# Mutating a minibinder against an arginine repressor

Target, the *Nanchangia anserum* arginine repressor (possibly one domain of it): MRPEYTERDAVDTPNTKAARQALIVQVISQCKVRSQAHLLELLAEHGISVTQATISRDLYELHATKLRMANGVPYYAFPQMQSTDAQAIKNTAIGALATWSADLLVSSVAKDNFLVLRTPAGGAQLFASTIDNARLDEVLGCVAGDDTILVICASDEAAATLNTSLLRLAMGEIDAID

Starting minibinder, 77 residues: SEEAIVRTLKRRVRRLVRLAEETGDDNLAMRLLDQAEGVVDEYWEKYGSSEELRVQFSKVEAYLIVKRLQLFRKFDQ

The binder's second helix lay along target Q36, T51–S56, K66 and R68. Its third helix met target R57, Y60 and N91–D103, and its first and third helices both reached the target's C-terminal tail around I174.

Nothing was assayed; all structures and binding effects were model predictions. Each round began from the baseline, the best design so far, and mutations were carried forward only when the round improved on it.

## Round 1

Owing to D to L at position 26, N to S at 27 and Y to I at 63, the predicted complex weakened greatly. Binder D26 and N27 had met target A53 and T51, while binder Y63 had rested on target G172–I174. The mutant could not be placed reliably, so the damage could not be traced to either patch.

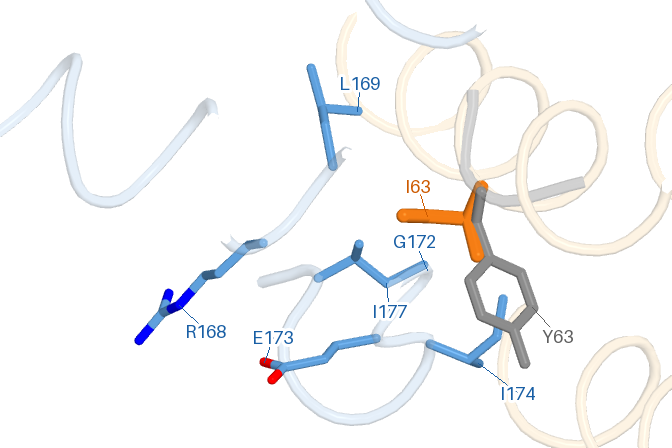
Y to I at position 63 near target G172, E173 and I174, with the old side chain gray, the new one orange and target residues blue. Throughout, dashed lines are the polar contacts of just the one model drawn; some don't hold up in repeat predictions, and the text doesn't count them.

## Round 2

As a result of W to E at position 44, K to V at 59 and Y to E at 63, predicted affinity decreased sharply. Binder W44 had lain against target R68, and binder K59 and Y63 against the target's tail. No dependable arrangement emerged, but removing a positive charge and adding a negative one beside that acidic tail may have hurt.

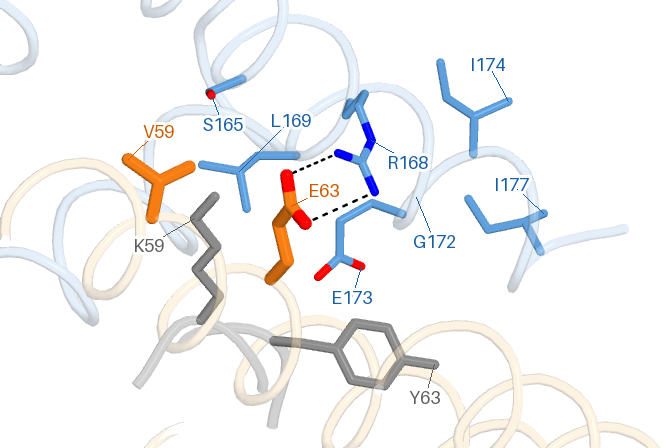
Y to E at position 63 and K to V at 59, near target E173, I174 and I177.

## Round 3

As far as binding the target went, N to D at position 27 with R to Q at 54 was predicted to be beneficial. Binder N27 had hydrogen-bonded to target T51 and the A53 backbone; the aspartate bonded to the backbone of both target Q52 and A53. A carboxylate suits the free NH groups at the start of a helix, a plausible advantage here.

Binder R54 had only grazed target Q87, whereas glutamine hydrogen-bonded to target N91. Binder E51 and A62 also gained contact with target Q87 and I94, respectively. Both mutations entered the baseline, their separate effects unknown.

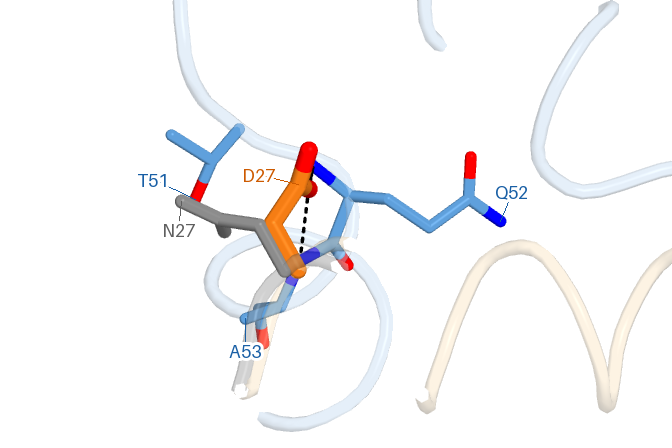
N to D at position 27, beside target T51, Q52 and A53.

## Round 4

The binder was altered by L to E at position 28, Q to E at 56 and L to I at 69. Its modelled grip was thereby tightened. Binder positions 28 and 56 had no lasting target contact before or after. At 69, isoleucine kept target Y60 and exchanged target T99 for A102, perhaps a better fit for its branched shape. Binder D26 also gained a salt bridge to target R57. No single mutation could be credited, and all three joined the baseline.

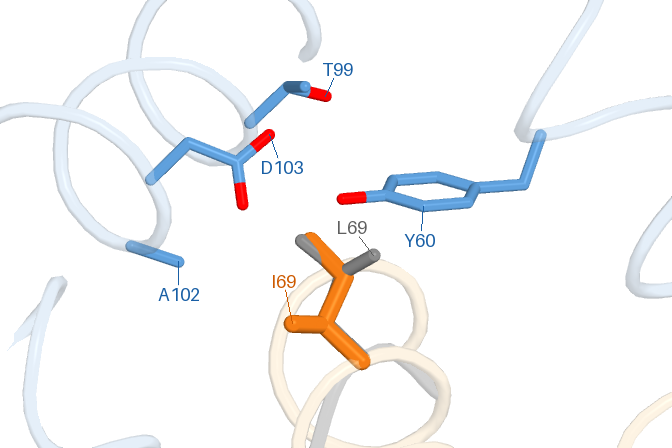
L to I at position 69, among target Y60, T99 and A102.

## Round 5

The computed binding call for R to K at position 14, R to M at 73 and D to E at 76 was a large loss. Binder position 14 still touched target I174. Methionine, however, gave up a salt bridge to target D103 and a hydrogen bond to the target A102 backbone. Glutamate lost the bridge to target R57 despite keeping its charge, suggesting that length mattered.

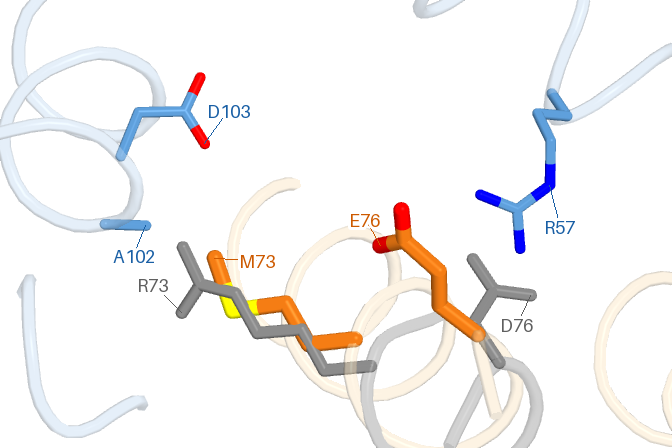
R to M at position 73 and D to E at 76, with target R57, A102 and D103.

## Round 6

Owing to M to A at position 30, D to R at 34 and D to Y at 41, the modelled complex weakened severely. Its geometry became uncertain. The old side chains had, respectively, covered target Q52, A53 and S56, bonded to the Q36–A37 backbone, and paired with target K66 and R68. Losing any of these could have contributed.

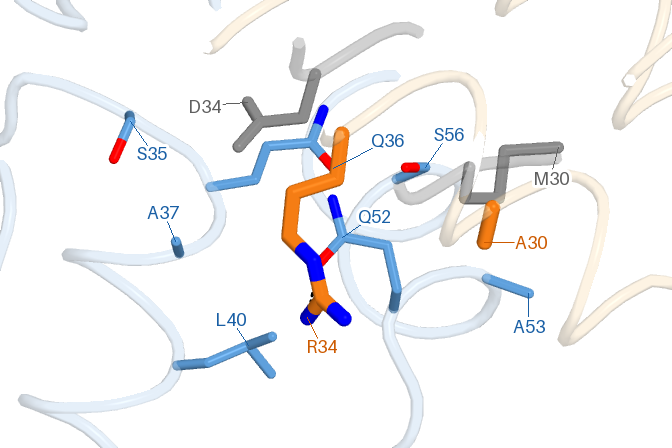
D to R at position 34 and M to A at 30, near target Q36, A37, Q52 and S56.

## Round 7

As a result of E to R at position 52 and R to K at 73, expected affinity decreased. Binder position 52 stayed out of steady contact. Lysine kept the hydrogen bond to the target A102 backbone but lost the salt bridge to target D103. Arginine's broader head may have been better able to serve both.

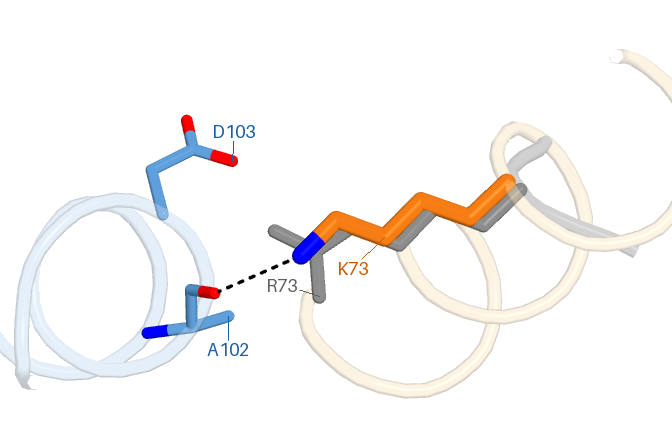
R to K at position 73, beside target A102 and D103.

## Round 8

For predicted binding, D to S at position 34 with W to Q at 44 was detrimental. Serine hydrogen-bonded to target Q52 instead of the Q36–A37 backbone, another helix start that probably favored aspartate. Glutamine still touched target R68. Among other rearrangements, binder E37 lost its salt bridge to target K66.

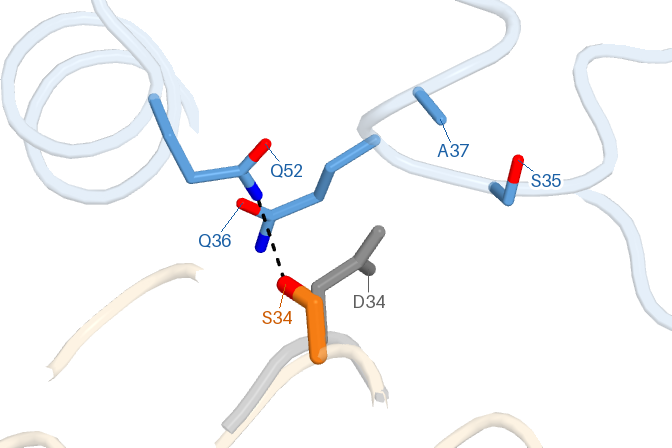
D to S at position 34, with target Q36, A37 and Q52.

## Round 9

The binder was altered by E to R at position 61 and Y to M at 63. Its predicted hold was thereby loosened. Glutamate had only brushed target K66 and R68; arginine paired with target D103 but sat near the like charge of target R68. Methionine kept none of tyrosine's tail contacts. The binder shifted, reaching target W100 and L126 while its K10 left the tail, apparently a poor exchange.

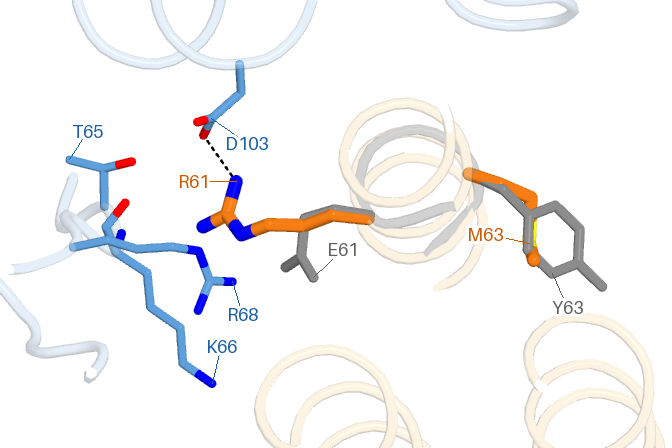
E to R at position 61 and Y to M at 63, with target K66, R68 and D103 and the old binder laid onto the new pose.

## Round 10

The predicted call for E to D at position 37 and F to Y at 72 was a large loss of binding. The shorter acid no longer bridged to target K66. Phenylalanine had nestled against target S56, R57 and Y60; tyrosine kept Y60 but turned to hydrogen-bond with target E61. Binder D76 also lost its bridge to target R57, so the new bond seemingly did not cover the costs.

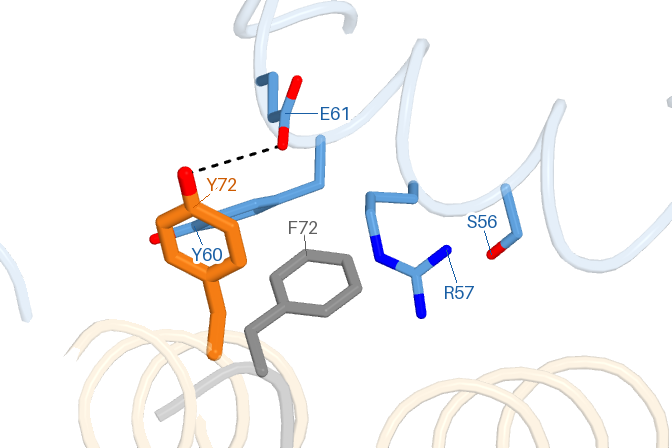
F to Y at position 72, among target S56, R57, Y60 and E61.

## Round 11

Owing to D to Y at position 34 and K to Q at 67, the computed complex weakened greatly. Tyrosine leaned on target Q36 and Q52 without aspartate's backbone bonds. Its bulk may have disturbed nearby contacts, as binder M30 lost target Q52 and binder D27 its hydrogen bond to target A53. Glutamine added a backbone bond to target G172, which lysine had simply touched.

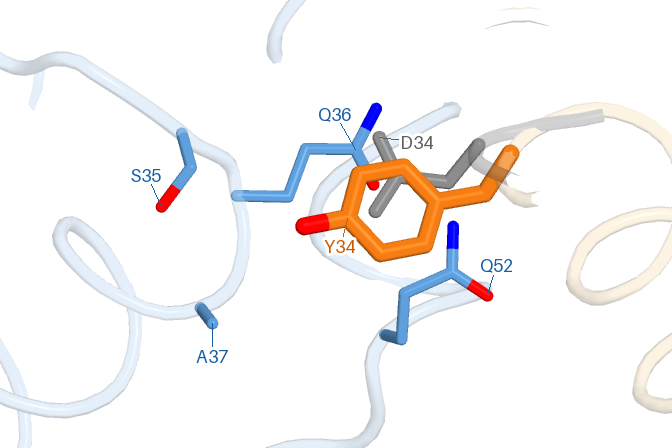
D to Y at position 34, near target Q36, A37 and Q52.

## Round 12

As a result of W to F at position 44, V to T at 55 and F to D at 72, modelled affinity fell steeply. Binder position 44 retained target R68, and threonine traded contact with target K90 for a hydrogen bond to target Q87. Aspartate formed a salt bridge with target R57 but left S56 and Y60, suggesting that charge could not replace the ring's packing.

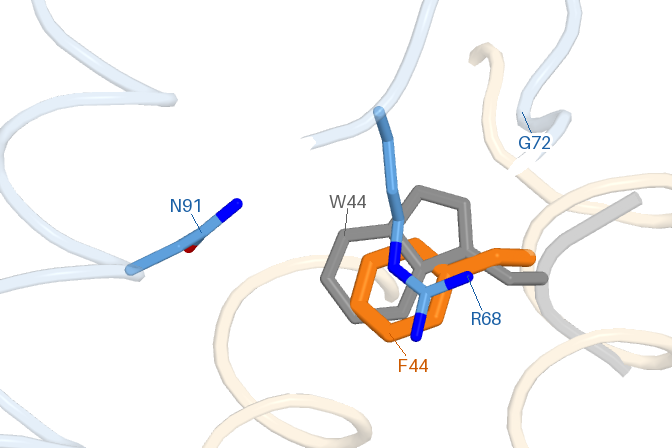
W to F at position 44, with target R68, G72 and N91.

## Round 13

As far as modelled binding went, S to T at position 58, F to Y at 72 and D to E at 76 were strongly detrimental. Threonine kept target N91 and I94, adding a hydrogen bond to N91 while binder Q54 lost its own. Tyrosine again bonded to target E61 and left target S56. Glutamate again missed target R57, a likely part of the cost.

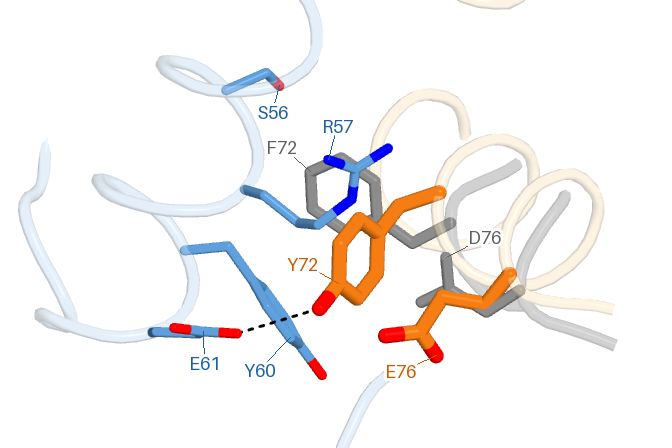
F to Y at position 72 and D to E at 76, near target S56, R57, Y60 and E61.

## Round 14

The binder was altered by A to V at position 62 and R to P at 68. Its expected grip was thereby greatly loosened. Valine met target L169 where alanine had met I94. Binder R68 had only skimmed target Q36 and S56, so proline removed little direct contact, but it may have distorted the third helix.

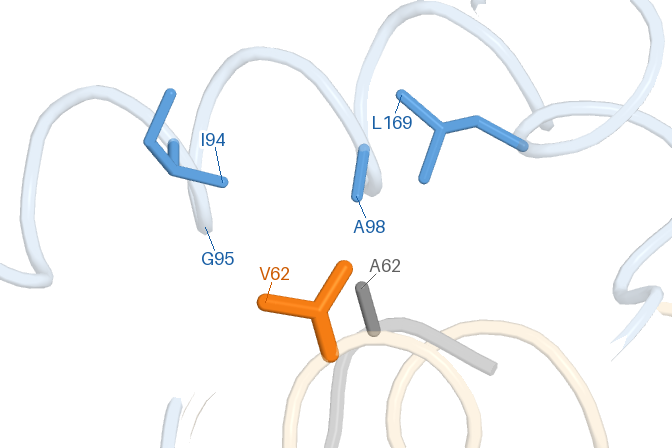
A to V at position 62, among target I94, A98 and L169.

## Round 15

The modelled binding call for R to Y at position 31 and D to Y at 76 was a heavy loss. Binder position 31 lost most of its contact with target Q52. Binder Y76 touched and hydrogen-bonded to target R57, but the salt bridges from binder positions 26 and 76 both disappeared. That arginine probably preferred charged partners.

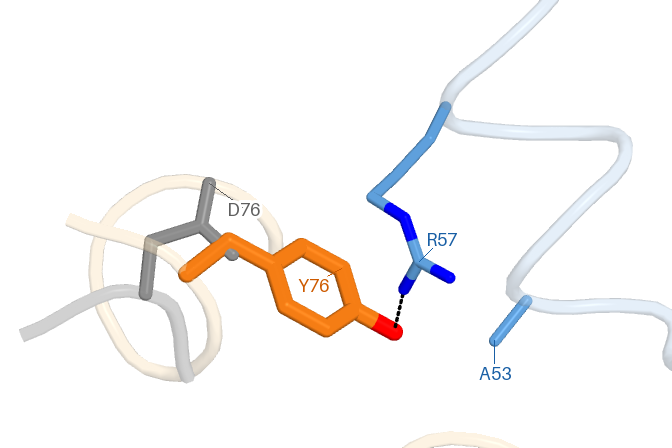
D to Y at position 76, with target A53 and R57.

## Round 16

Owing to D to E at position 26, E to D at 37 and F to Y at 72, the predicted complex became much weaker. Binder E26 preserved its contacts with target A53 and R57. This time tyrosine kept the ring's packing and added hydrogen bonds. Binder D37 again fell short of bridging to target K66, and binder V66 lost target L169; these were the clearer suspects.

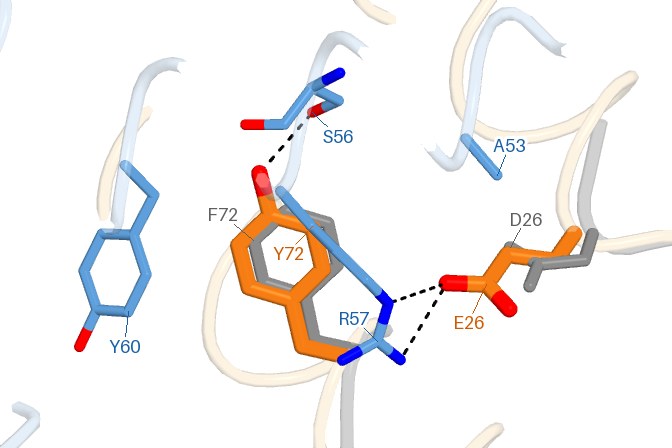
F to Y at position 72 and D to E at 26, near target A53, S56, R57 and Y60.

## Round 17

As a result of E to W at position 37 and A to K at 62, computed affinity decreased sharply. Tryptophan lay against target K66 but could not pair with its charge. Lysine lost alanine's contact with target I94, probably being too long and polar for that spot. The binder shifted, and its K10 lost contact with target I174.

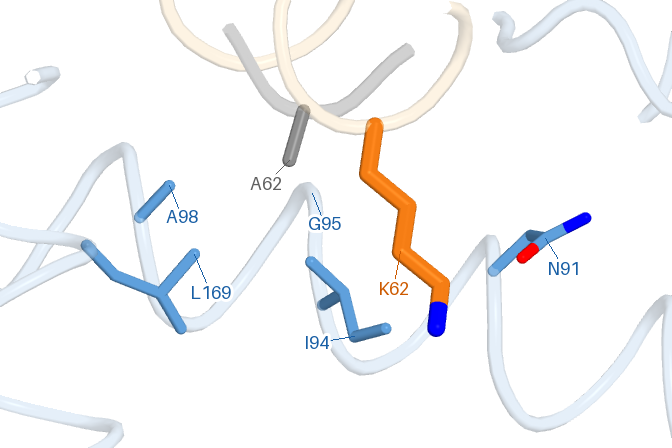
A to K at position 62, among target I94, G95, A98 and L169.

## Round 18

For binding the target, D to T at position 27 with I to N at 69 was predicted to be highly detrimental. The mutations removed the carboxylate at the target Q52–A53 backbone and put a polar group where isoleucine had met target Y60 and A102. Either could have mattered, but no trustworthy placement was obtained.

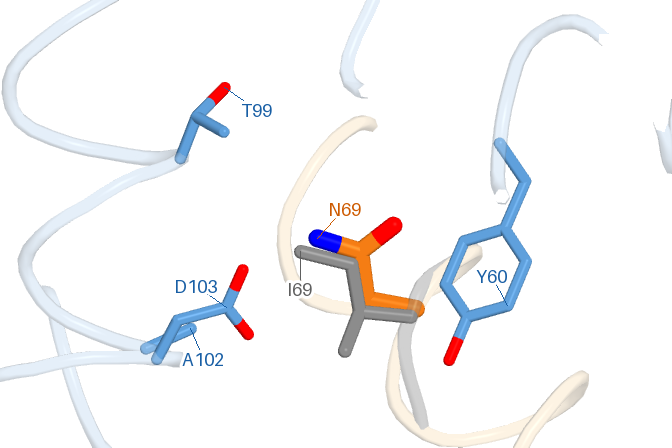
I to N at position 69, near target Y60, T99 and A102.

## Final design

The best design came from round 4 and was predicted to bind far better than the start, with a confidently modelled interface. It carried N to D at position 27, L to E at 28, R to Q at 54, Q to E at 56 and L to I at 69.

Final sequence: SEEAIVRTLKRRVRRLVRLAEETGDDDEAMRLLDQAEGVVDEYWEKYGSSEELQVEFSKVEAYLIVKRIQLFRKFDQ

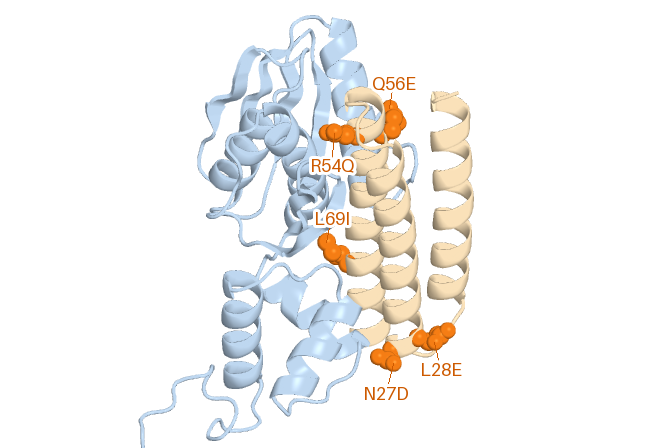
The whole final complex, with the target pale blue, the binder pale orange and side chains that differ from the start as orange spheres.

## What this target wants

The predictions favored well-placed acids. Binder D27 and D34 bonded to the target backbone at Q52–A53 and Q36–A37. Binder E37 and D41 faced the target's K66 and R68 patch, and binder D26 and D76 shared target R57. The reverse pairing held at binder position 73, where arginine engaged target D103 and the A102 backbone.

They also favored nonpolar packing along the third helix: a small alanine at binder position 62 against target I94, aliphatic side chains at 65, 66 and 69, and phenylalanine at 72 against target S56, R57 and Y60. Binder Y63, K10 and K59 held the target's tail, and binder Q54 supplied a hydrogen bond to target N91.

Because mutations always came in groups, these preferences remained inferences. The predictions argued against changing acid length at binder positions 37 or 76, replacing D34, Y63 or R73, enlarging position 62, making 69 or 72 more polar, placing positive charge beside target R68, or putting proline in the third helix. An added hydrogen bond did not appear to repay a lost salt bridge.